Q: The target is an adhesin biosynthesis transcription regulatory family protein from Escherichia coli.

Target sequence: MRNFWKTNKKRYAYPGCMGAEQFDLLIDISAIHSEKVISALKDYYVTGLEPKDACKKNKVSMSYFSVSRNKLMLLNSLVASVARYYSPASV

Starting nanobody, numbered sequentially: QVQLVESGGGLVQAGGSLRLSCAASGSIFGLGNTGWYRQAPGKQRELVATILRDGDTYYADSVKGRFTISRDNAKNTVYLQMNSLKPEDTAVYYCRHRYARGGEPYDYWGQGTQVTVSS

Modelled complex:
């Protein structure tokens, strides 16, 4: 595996693993505006609810949630990719 | 290998209290988010409470004001204090810890501890 972009591993934000501050920052730089879907995504990524439960709780369709989750997942992957250019290097 | 072990379950009368513990074999609770889940017979497993890496907490509506999640990183243990227990709290309770490092997910489950609340 020569580049983490080219691996078979998905470069997702994983459910129930994300900190609240990281989530809020990703939302701030996203094009996601719906408060309902933002709450459902937070319940999924931060709190750890399953997609069905997050959508039911927040009254969001599964299709809208899925589209928005894919957008946030791609955004998180891009942020992870560029993060090396902002990290101090020891060399 | 990291293992999670739940303890503190048992039989208790309605209105009583129990404190569940989730002990880790290594120092992992500061790395990510820890949740308590429960599964009653014939029902889907549900999230009860979460404590985030930064210490923020979240609770299911059914347990708000009655349950408290807490963490002691020095003891490698996460707790669930359960007060004012009801028969509908009867379930197997599972501890789950998740974190991501270097783009890789880590997802640990305990084996569960039975809580039975008699009326």
């Amino acid at each position: 595996m020569r580049n983490f972009w080219k691996t078979n591993k998905k470069r997702y934000a994983y459910p129930g693993c994300m900190g609240a501050e990281q989530f809020d920052l990703l939302i701030d730089i996203s094009a996601i505006h719906s408060e309902k879907v933002i709450s459902a995504l937070k319940d999924y990524y931060v709190t750890g609810l399953e997609p069905k439960d997050a959508c039911k709780k927040n009254k969001v369709s599964m299709s809208y949630f899925s589209v928005s989750r894919n957008k946030l997942m791609l955004l998180n992957s891009l942020v992870a990719s560029v993060a090396r250019y902002y990290s101090p290097a020891s060399v | 290998q990291v293992q999670l072990v739940e303890s503190g379950g048992g039989l208790v009368q309605a209105g009583g209290s129990l404190r569940l513990s989730c002990a880790a074999s290594g120092s992992i609770f500061g790395l990510g988010n820890t949740g308590w889940y429960r599964q009653a017979p014939g029902k889907q497993r549900e999230l009860v409470a979460t404590i985030l890496r930064d210490g923020d907490t979240y609770y299911a509506d059914s347990v708000k004001g009655r349950f408290t999640i807490s963490r002691d990183n020095a003891k490698n243990t996460v707790y669930l204090q359960m007060n004012s227990l009801k028969p509908e709290d009867t379930a197997v309770y599972y501890c789950r810890h998740r974190y991501a490092r270097g783009g890789e997910p880590y997802d640990y489950w305990g084996q569960g501890t039975q809580v039975t609340v008699s009326s």

A: All structures and binding outcomes here come from computation, with nothing measured by experiment.

Q: The first step is N33Y/L52Q in the binder. What do these residues touch, and what happens?

A: N33 in CDR1 hydrogen-bonds to the backbone of target G16, M18 and V46, while L52 in CDR2 rests against target V46. Computed binding drops sharply, and no reliable pose emerges. Tyrosine may be too bulky for asparagine's niche, or glutamine too polar for valine.

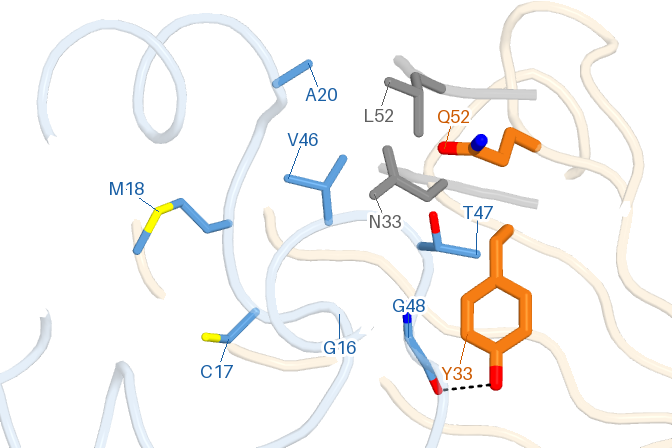
N33Y/L52Q near target G16, M18 and V46, with old side chains gray, new ones orange and target residues blue. These views use one predicted model apiece and draw its polar contacts as dashes; the discussion ignores those that don't recur across predictions.

Q: What about Y99→S in CDR3?

A: Y99 only grazes target C17. The calculation strongly disfavors serine and cannot place the binder with confidence. So slight a contact doesn't explain the loss.

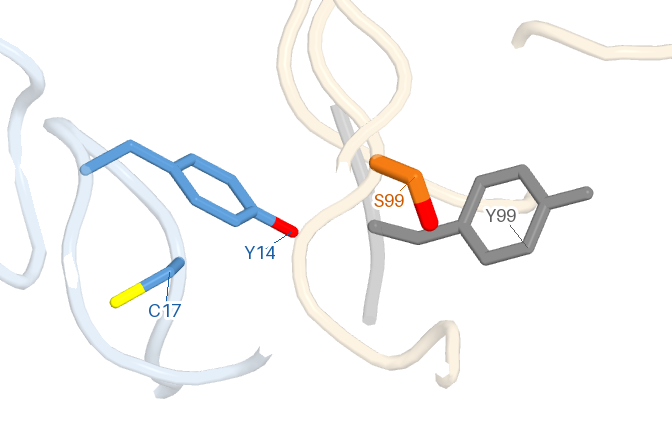
Y99→S beside target Y14 and C17.

Q: And its neighbor, A100→L?

A: A100 brushes target Y14 and C17. Leucine is expected to hurt, and the pose becomes uncertain. Its shape may not suit the space available in this arrangement.

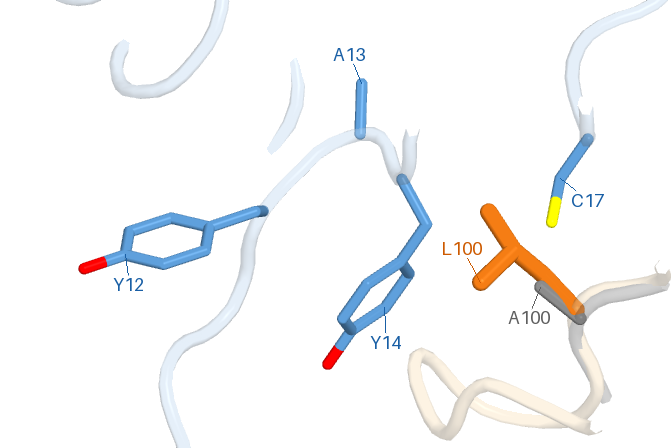
A100→L overlaid on the earlier pose, near target Y14 and C17.

Q: How does G102→S fare?

A: This CDR3 glycine makes no lasting target contact. The predicted effect is strongly negative, with no dependable pose. Contacts offer no explanation, though the loop may need glycine's backbone freedom.

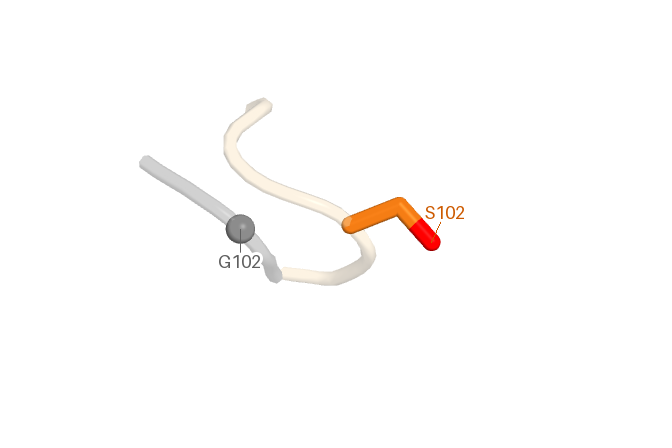
G102→S overlaid on the earlier pose, with no target residue close enough to draw.

Q: What does R98→G do?

A: R98 in CDR3 hydrogen-bonds to the backbone of target P15 and lies against target G16 and C17. Computed binding goes up, making this the current lead. G98 only skims G16 and C17, but the pose shifts. Binder R96 takes over the bond to P15, binder R45 forms a salt bridge with target E50, and binder L47 meets target G48. Removing the long side chain probably lets the nanobody settle into a better fit.

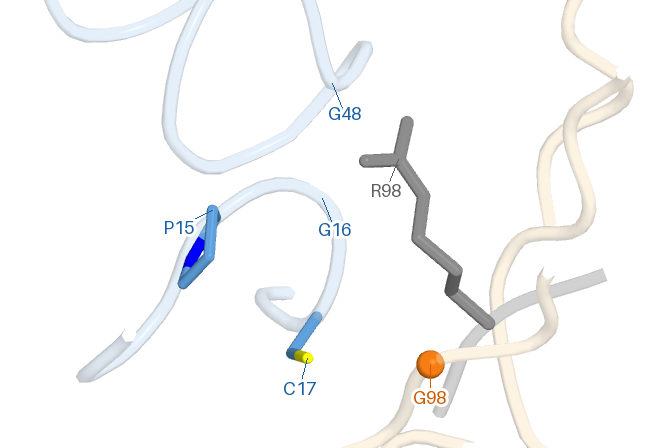
R98→G near target P15, G16 and C17.

Q: What comes of A100→I/D107→S, both in CDR3?

A: In the current lead, A100 shares a backbone-to-backbone hydrogen bond with target C17, which D107 only brushes. The calculation favors the pair, and both are carried forward. I100 keeps the bond and nestles against target C17 and M18, while S107 meets target Y14. Elsewhere, binder G103 gains a backbone hydrogen bond to target N76, and binder R96 and P105 reach target G16 and M73 respectively. Binder T50 loses its packing on target T47.

Isoleucine plausibly suits the nonpolar sulfur-bearing side chains, though neither replacement is tested alone. Leucine at position 100 had a different shape and faced the earlier pose.

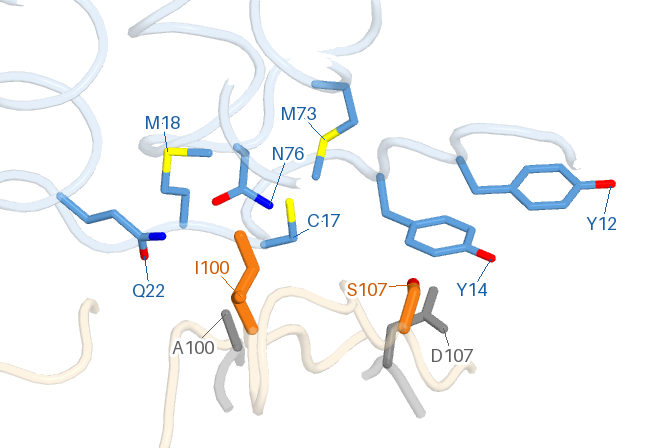
A100→I/D107→S near target Y14, C17 and M18.

Q: Next is T50→I/R96→V. What follows?

A: T50 in CDR2 and R96 in CDR3 hydrogen-bond to the backbone of target T47 and P15 respectively, and R96 also contacts target G16. The modelled interaction gets much weaker, leaving no trustworthy pose. Neither new side chain can hydrogen-bond, which is a likely cause.

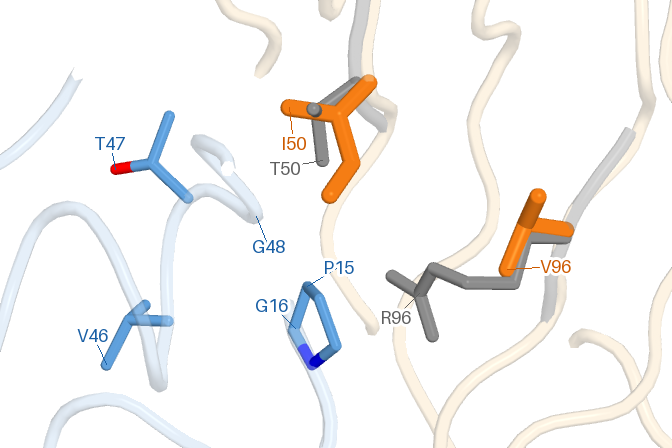
T50→I/R96→V overlaid on the earlier pose, near target P15, G16 and T47.

Q: And Y99→N/P105→M in CDR3?

A: Y99 grazes target C17, and P105 sits against target Y14, C17 and M73. The predicted effect is positive, so both join the current lead. N99 still only grazes C17, while M105 keeps proline's partners and adds target A13 and Y45. Binder R96 gives up packing on target G16, as does binder I100 on C17. Flexible methionine may fill this largely nonpolar patch better, but its share of the gain isn't isolated.

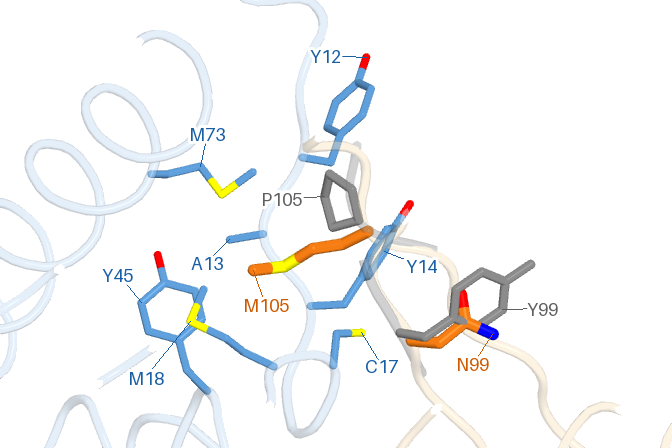
Y99→N/P105→M near target A13, Y14, C17, Y45 and M73.

Q: What happens with F29→L/G30→Y in CDR1?

A: Neither residue has a consistent target contact. Computed binding is essentially unchanged, and the current lead stays. The new side chains don't engage the target either, which probably explains the tolerance.

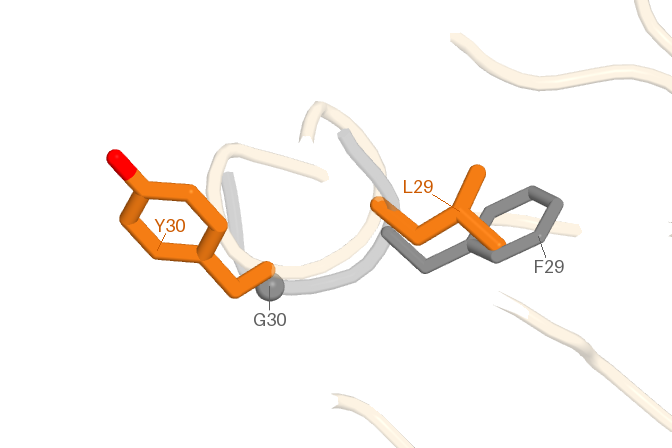
F29→L/G30→Y, with no target residue close enough to draw.

Q: And F29→L/Y106→N?

A: F29 makes no regular contact, and Y106 in CDR3 lightly touches target Y14 and C17. The predicted effect is about neutral, so neither is kept. L29 remains out of contact and N106 just brushes C17, suggesting that neither ring contributes much.

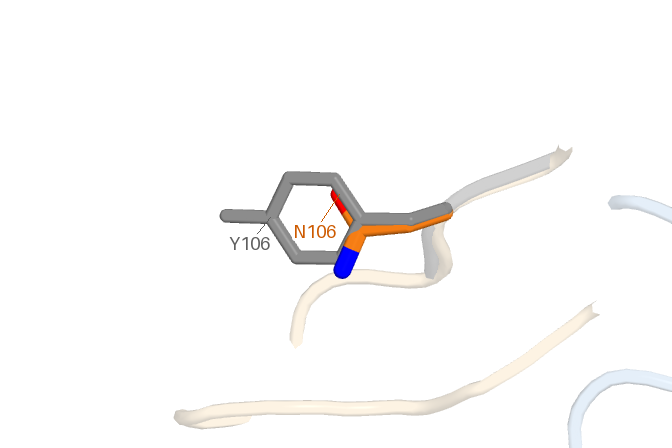
Y106→N, with no target residue close enough to draw.

Q: How does N33→D/G98→P do?

A: N33 bonds to the backbone of target G16, M18 and V46, and G98 skims target G16 and C17. The pair is heavily disfavored by the calculation, with no convincing pose. Aspartate lacks the amide that can donate hydrogen bonds to backbone carbonyls, and proline restricts the loop. Either could be responsible.

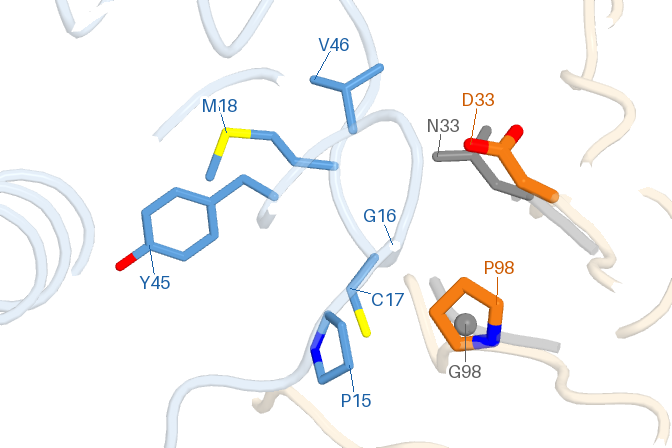
N33→D/G98→P overlaid on the earlier pose, near target G16, C17, M18 and V46.

Q: What about R96→L alone?

A: R96 leans on target P15 and hydrogen-bonds to its backbone. Computed binding falls steeply. L96 hardly reaches P15 and the pose shifts, with binder Y37 now packing against target G48 and binder I100 against target C17. These gains apparently cannot replace arginine's long reach and hydrogen bond.

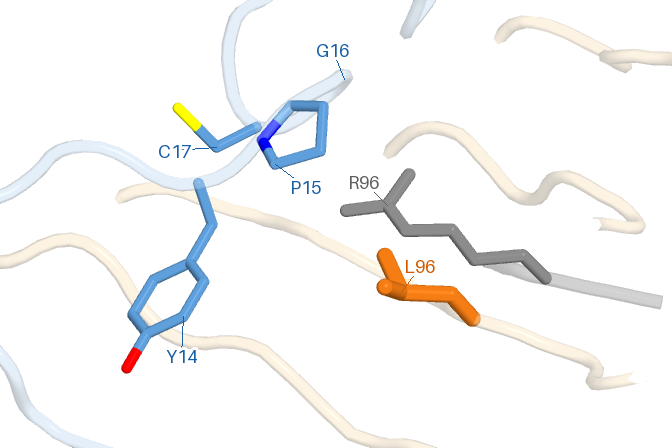
R96→L near target P15 and G16.

Q: What is the result of L52→N/G102→T?

A: L52 rests on target V46, and G102 now grazes target A80. The modelled interaction weakens greatly, and the pose is unresolved. The cause could be a polar group facing valine, a loop deprived of glycine, or both.

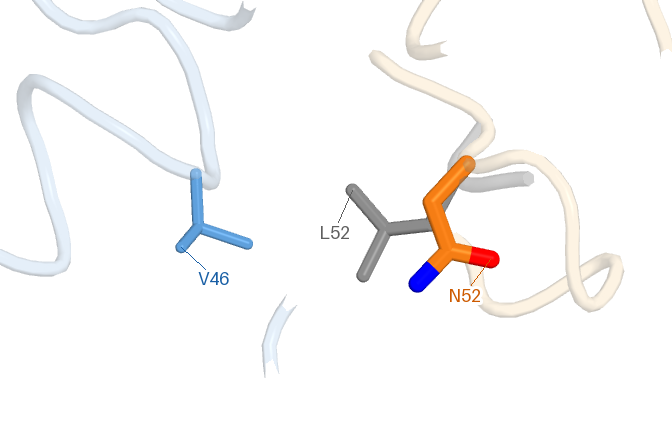
L52→N overlaid on the earlier pose, beside target V46.

Q: And G98→V/E104→Q?

A: G98 skims target G16 and C17, while E104 in CDR3 forms a salt bridge with target R11. This is expected to hurt badly, and no reliable pose appears. Valine may crowd the target loop, and neutral glutamine cannot form a salt bridge.

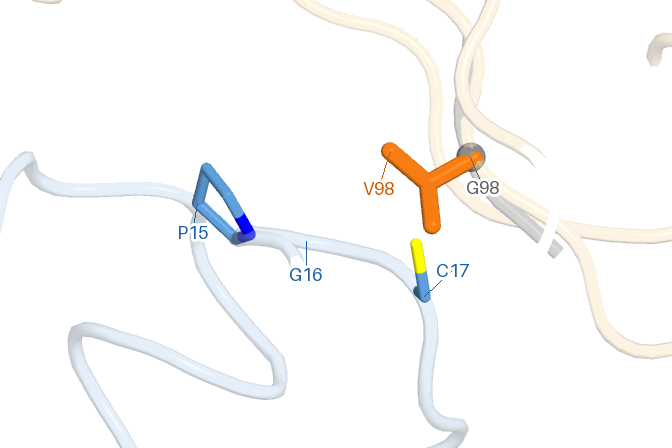
G98→V overlaid on the earlier pose, near target P15, G16 and C17.

Q: How about T50→E/R96→S?

A: T50 bonds to the backbone of target T47, and R96 to that of target P15. The predicted effect is strongly negative, with the binder's placement uncertain. Serine is probably too short to stand in for arginine, and glutamate may put a charge against backbone carbonyls.

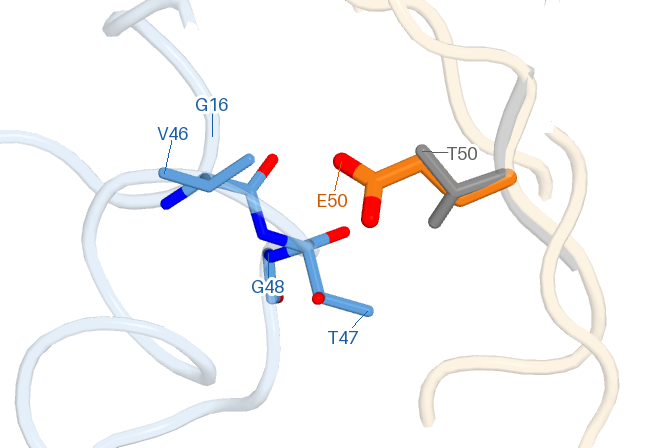
T50→E overlaid on the earlier pose, near target V46, T47 and G48.

Q: What follows from R96→P/M105→L?

A: R96 holds target P15, and M105 spans target A13, Y14, C17, Y45 and M73. Computed binding goes far down, without a credible pose. Losing arginine's hydrogen bond could suffice, so this says little about leucine at 105.

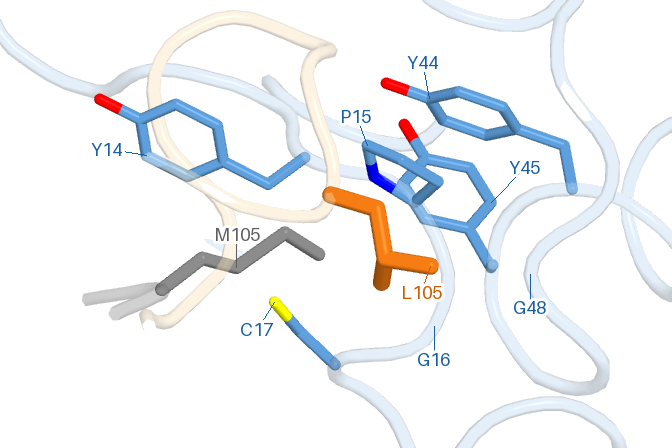
M105→L overlaid on the earlier pose, near target Y14, C17 and Y45.

Q: And N33→S/E104→D?

A: N33 bonds to the backbone of target G16, M18 and V46, and E104 pairs with target R11. The calculation strongly disfavors the change. S33 retains only the G16 bond, and D104 loses the salt bridge, merely brushing target K6. Binder Q44 gains a hydrogen bond to target K52. Both replacements stay polar but are shorter, so reach seems to matter.

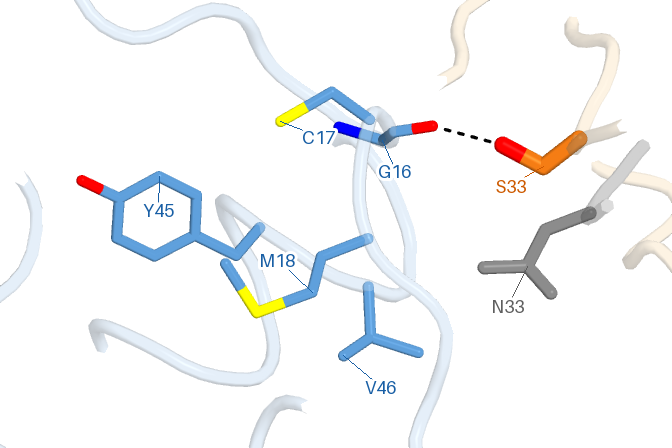
N33→S near target G16, M18 and V46.

Q: What does G102→P/E104→P do?

A: G102 grazes target A80, and E104 bridges to target R11. The modelled interaction becomes far weaker. P102 has no stable contact, and P104 only brushes target N8. Binder I100 picks up target G19 but loses its backbone bond to target C17. Binder G103 lets go of target N76, and binder M105 of target Y45. Besides removing the charge, the prolines probably reshape CDR3.

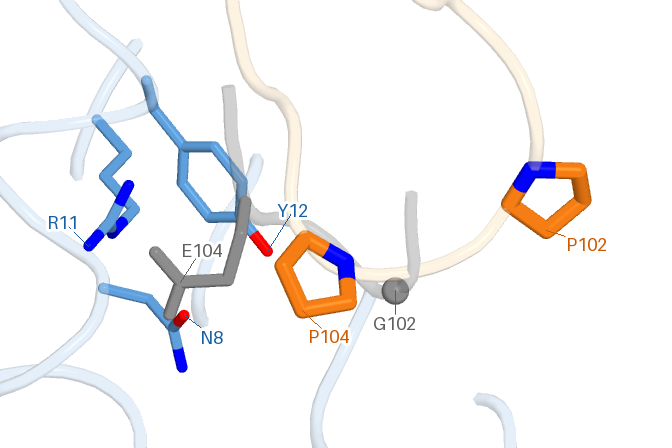
G102→P/E104→P near target N8, R11 and Y12.

Q: What about Y58→W/G103→F?

A: Y58 in CDR2 lies against target T47 and L49, and the backbone of G103 hydrogen-bonds to target N76. The pair is expected to hurt considerably. W58 keeps the same partners, while F103 contacts target S77 and A80 but loses the N76 bond. That loss is a plausible cause, though tryptophan may contribute.

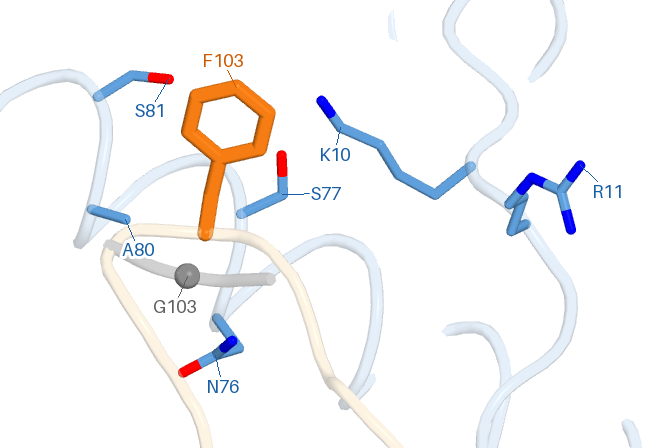
G103→F near target N76, S77 and A80.

Q: Which design is best overall?

A: The current lead, carrying R98→G/Y99→N/A100→I/P105→M/D107→S. Its predicted binding is far stronger than the starting design's, and its interface is modelled with confidence.

Final sequence: QVQLVESGGGLVQAGGSLRLSCAASGSIFGLGNTGWYRQAPGKQRELVATILRDGDTYYADSVKGRFTISRDNAKNTVYLQMNSLKPEDTAVYYCRHGNIRGGEMYSYWGQGTQVTVSS

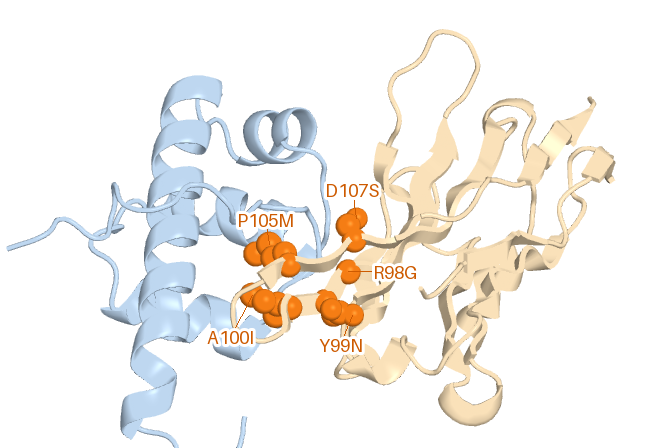
The whole final complex, with the target pale blue, the binder pale orange and side chains that differ from the start as orange spheres.

Q: What does this target want from a binder?

A: The predictions favor hydrogen bonds to the backbone of target P15–M18 and V46–G48. Binder N33, Y37, T50 and R96 supply them through their side chains, and I100 through its backbone. The case for a long donor at 96 is clearest, since replacing that arginine alone brings a large predicted loss.

Around these bonds, the favored design places nonpolar and aromatic side chains. Binder L47, L52 and Y58 cover target V46–L49, I100 meets target M18, and M105 fills the patch around target Y14, Y45 and M73, with S107 also against Y14. Binder R45 and E104 provide opposite charges for target E50 and R11.

The calculations also favor glycine at binder 98, 102 and 103, the last bonding to target N76. They argue against adding bulk or rigidity there, shortening or removing the hydrogen-bonding and charged side chains, and making position 52 polar, although much of this evidence comes from paired replacements. Binder positions 29, 30 and 106 appear tolerant of the changes tried.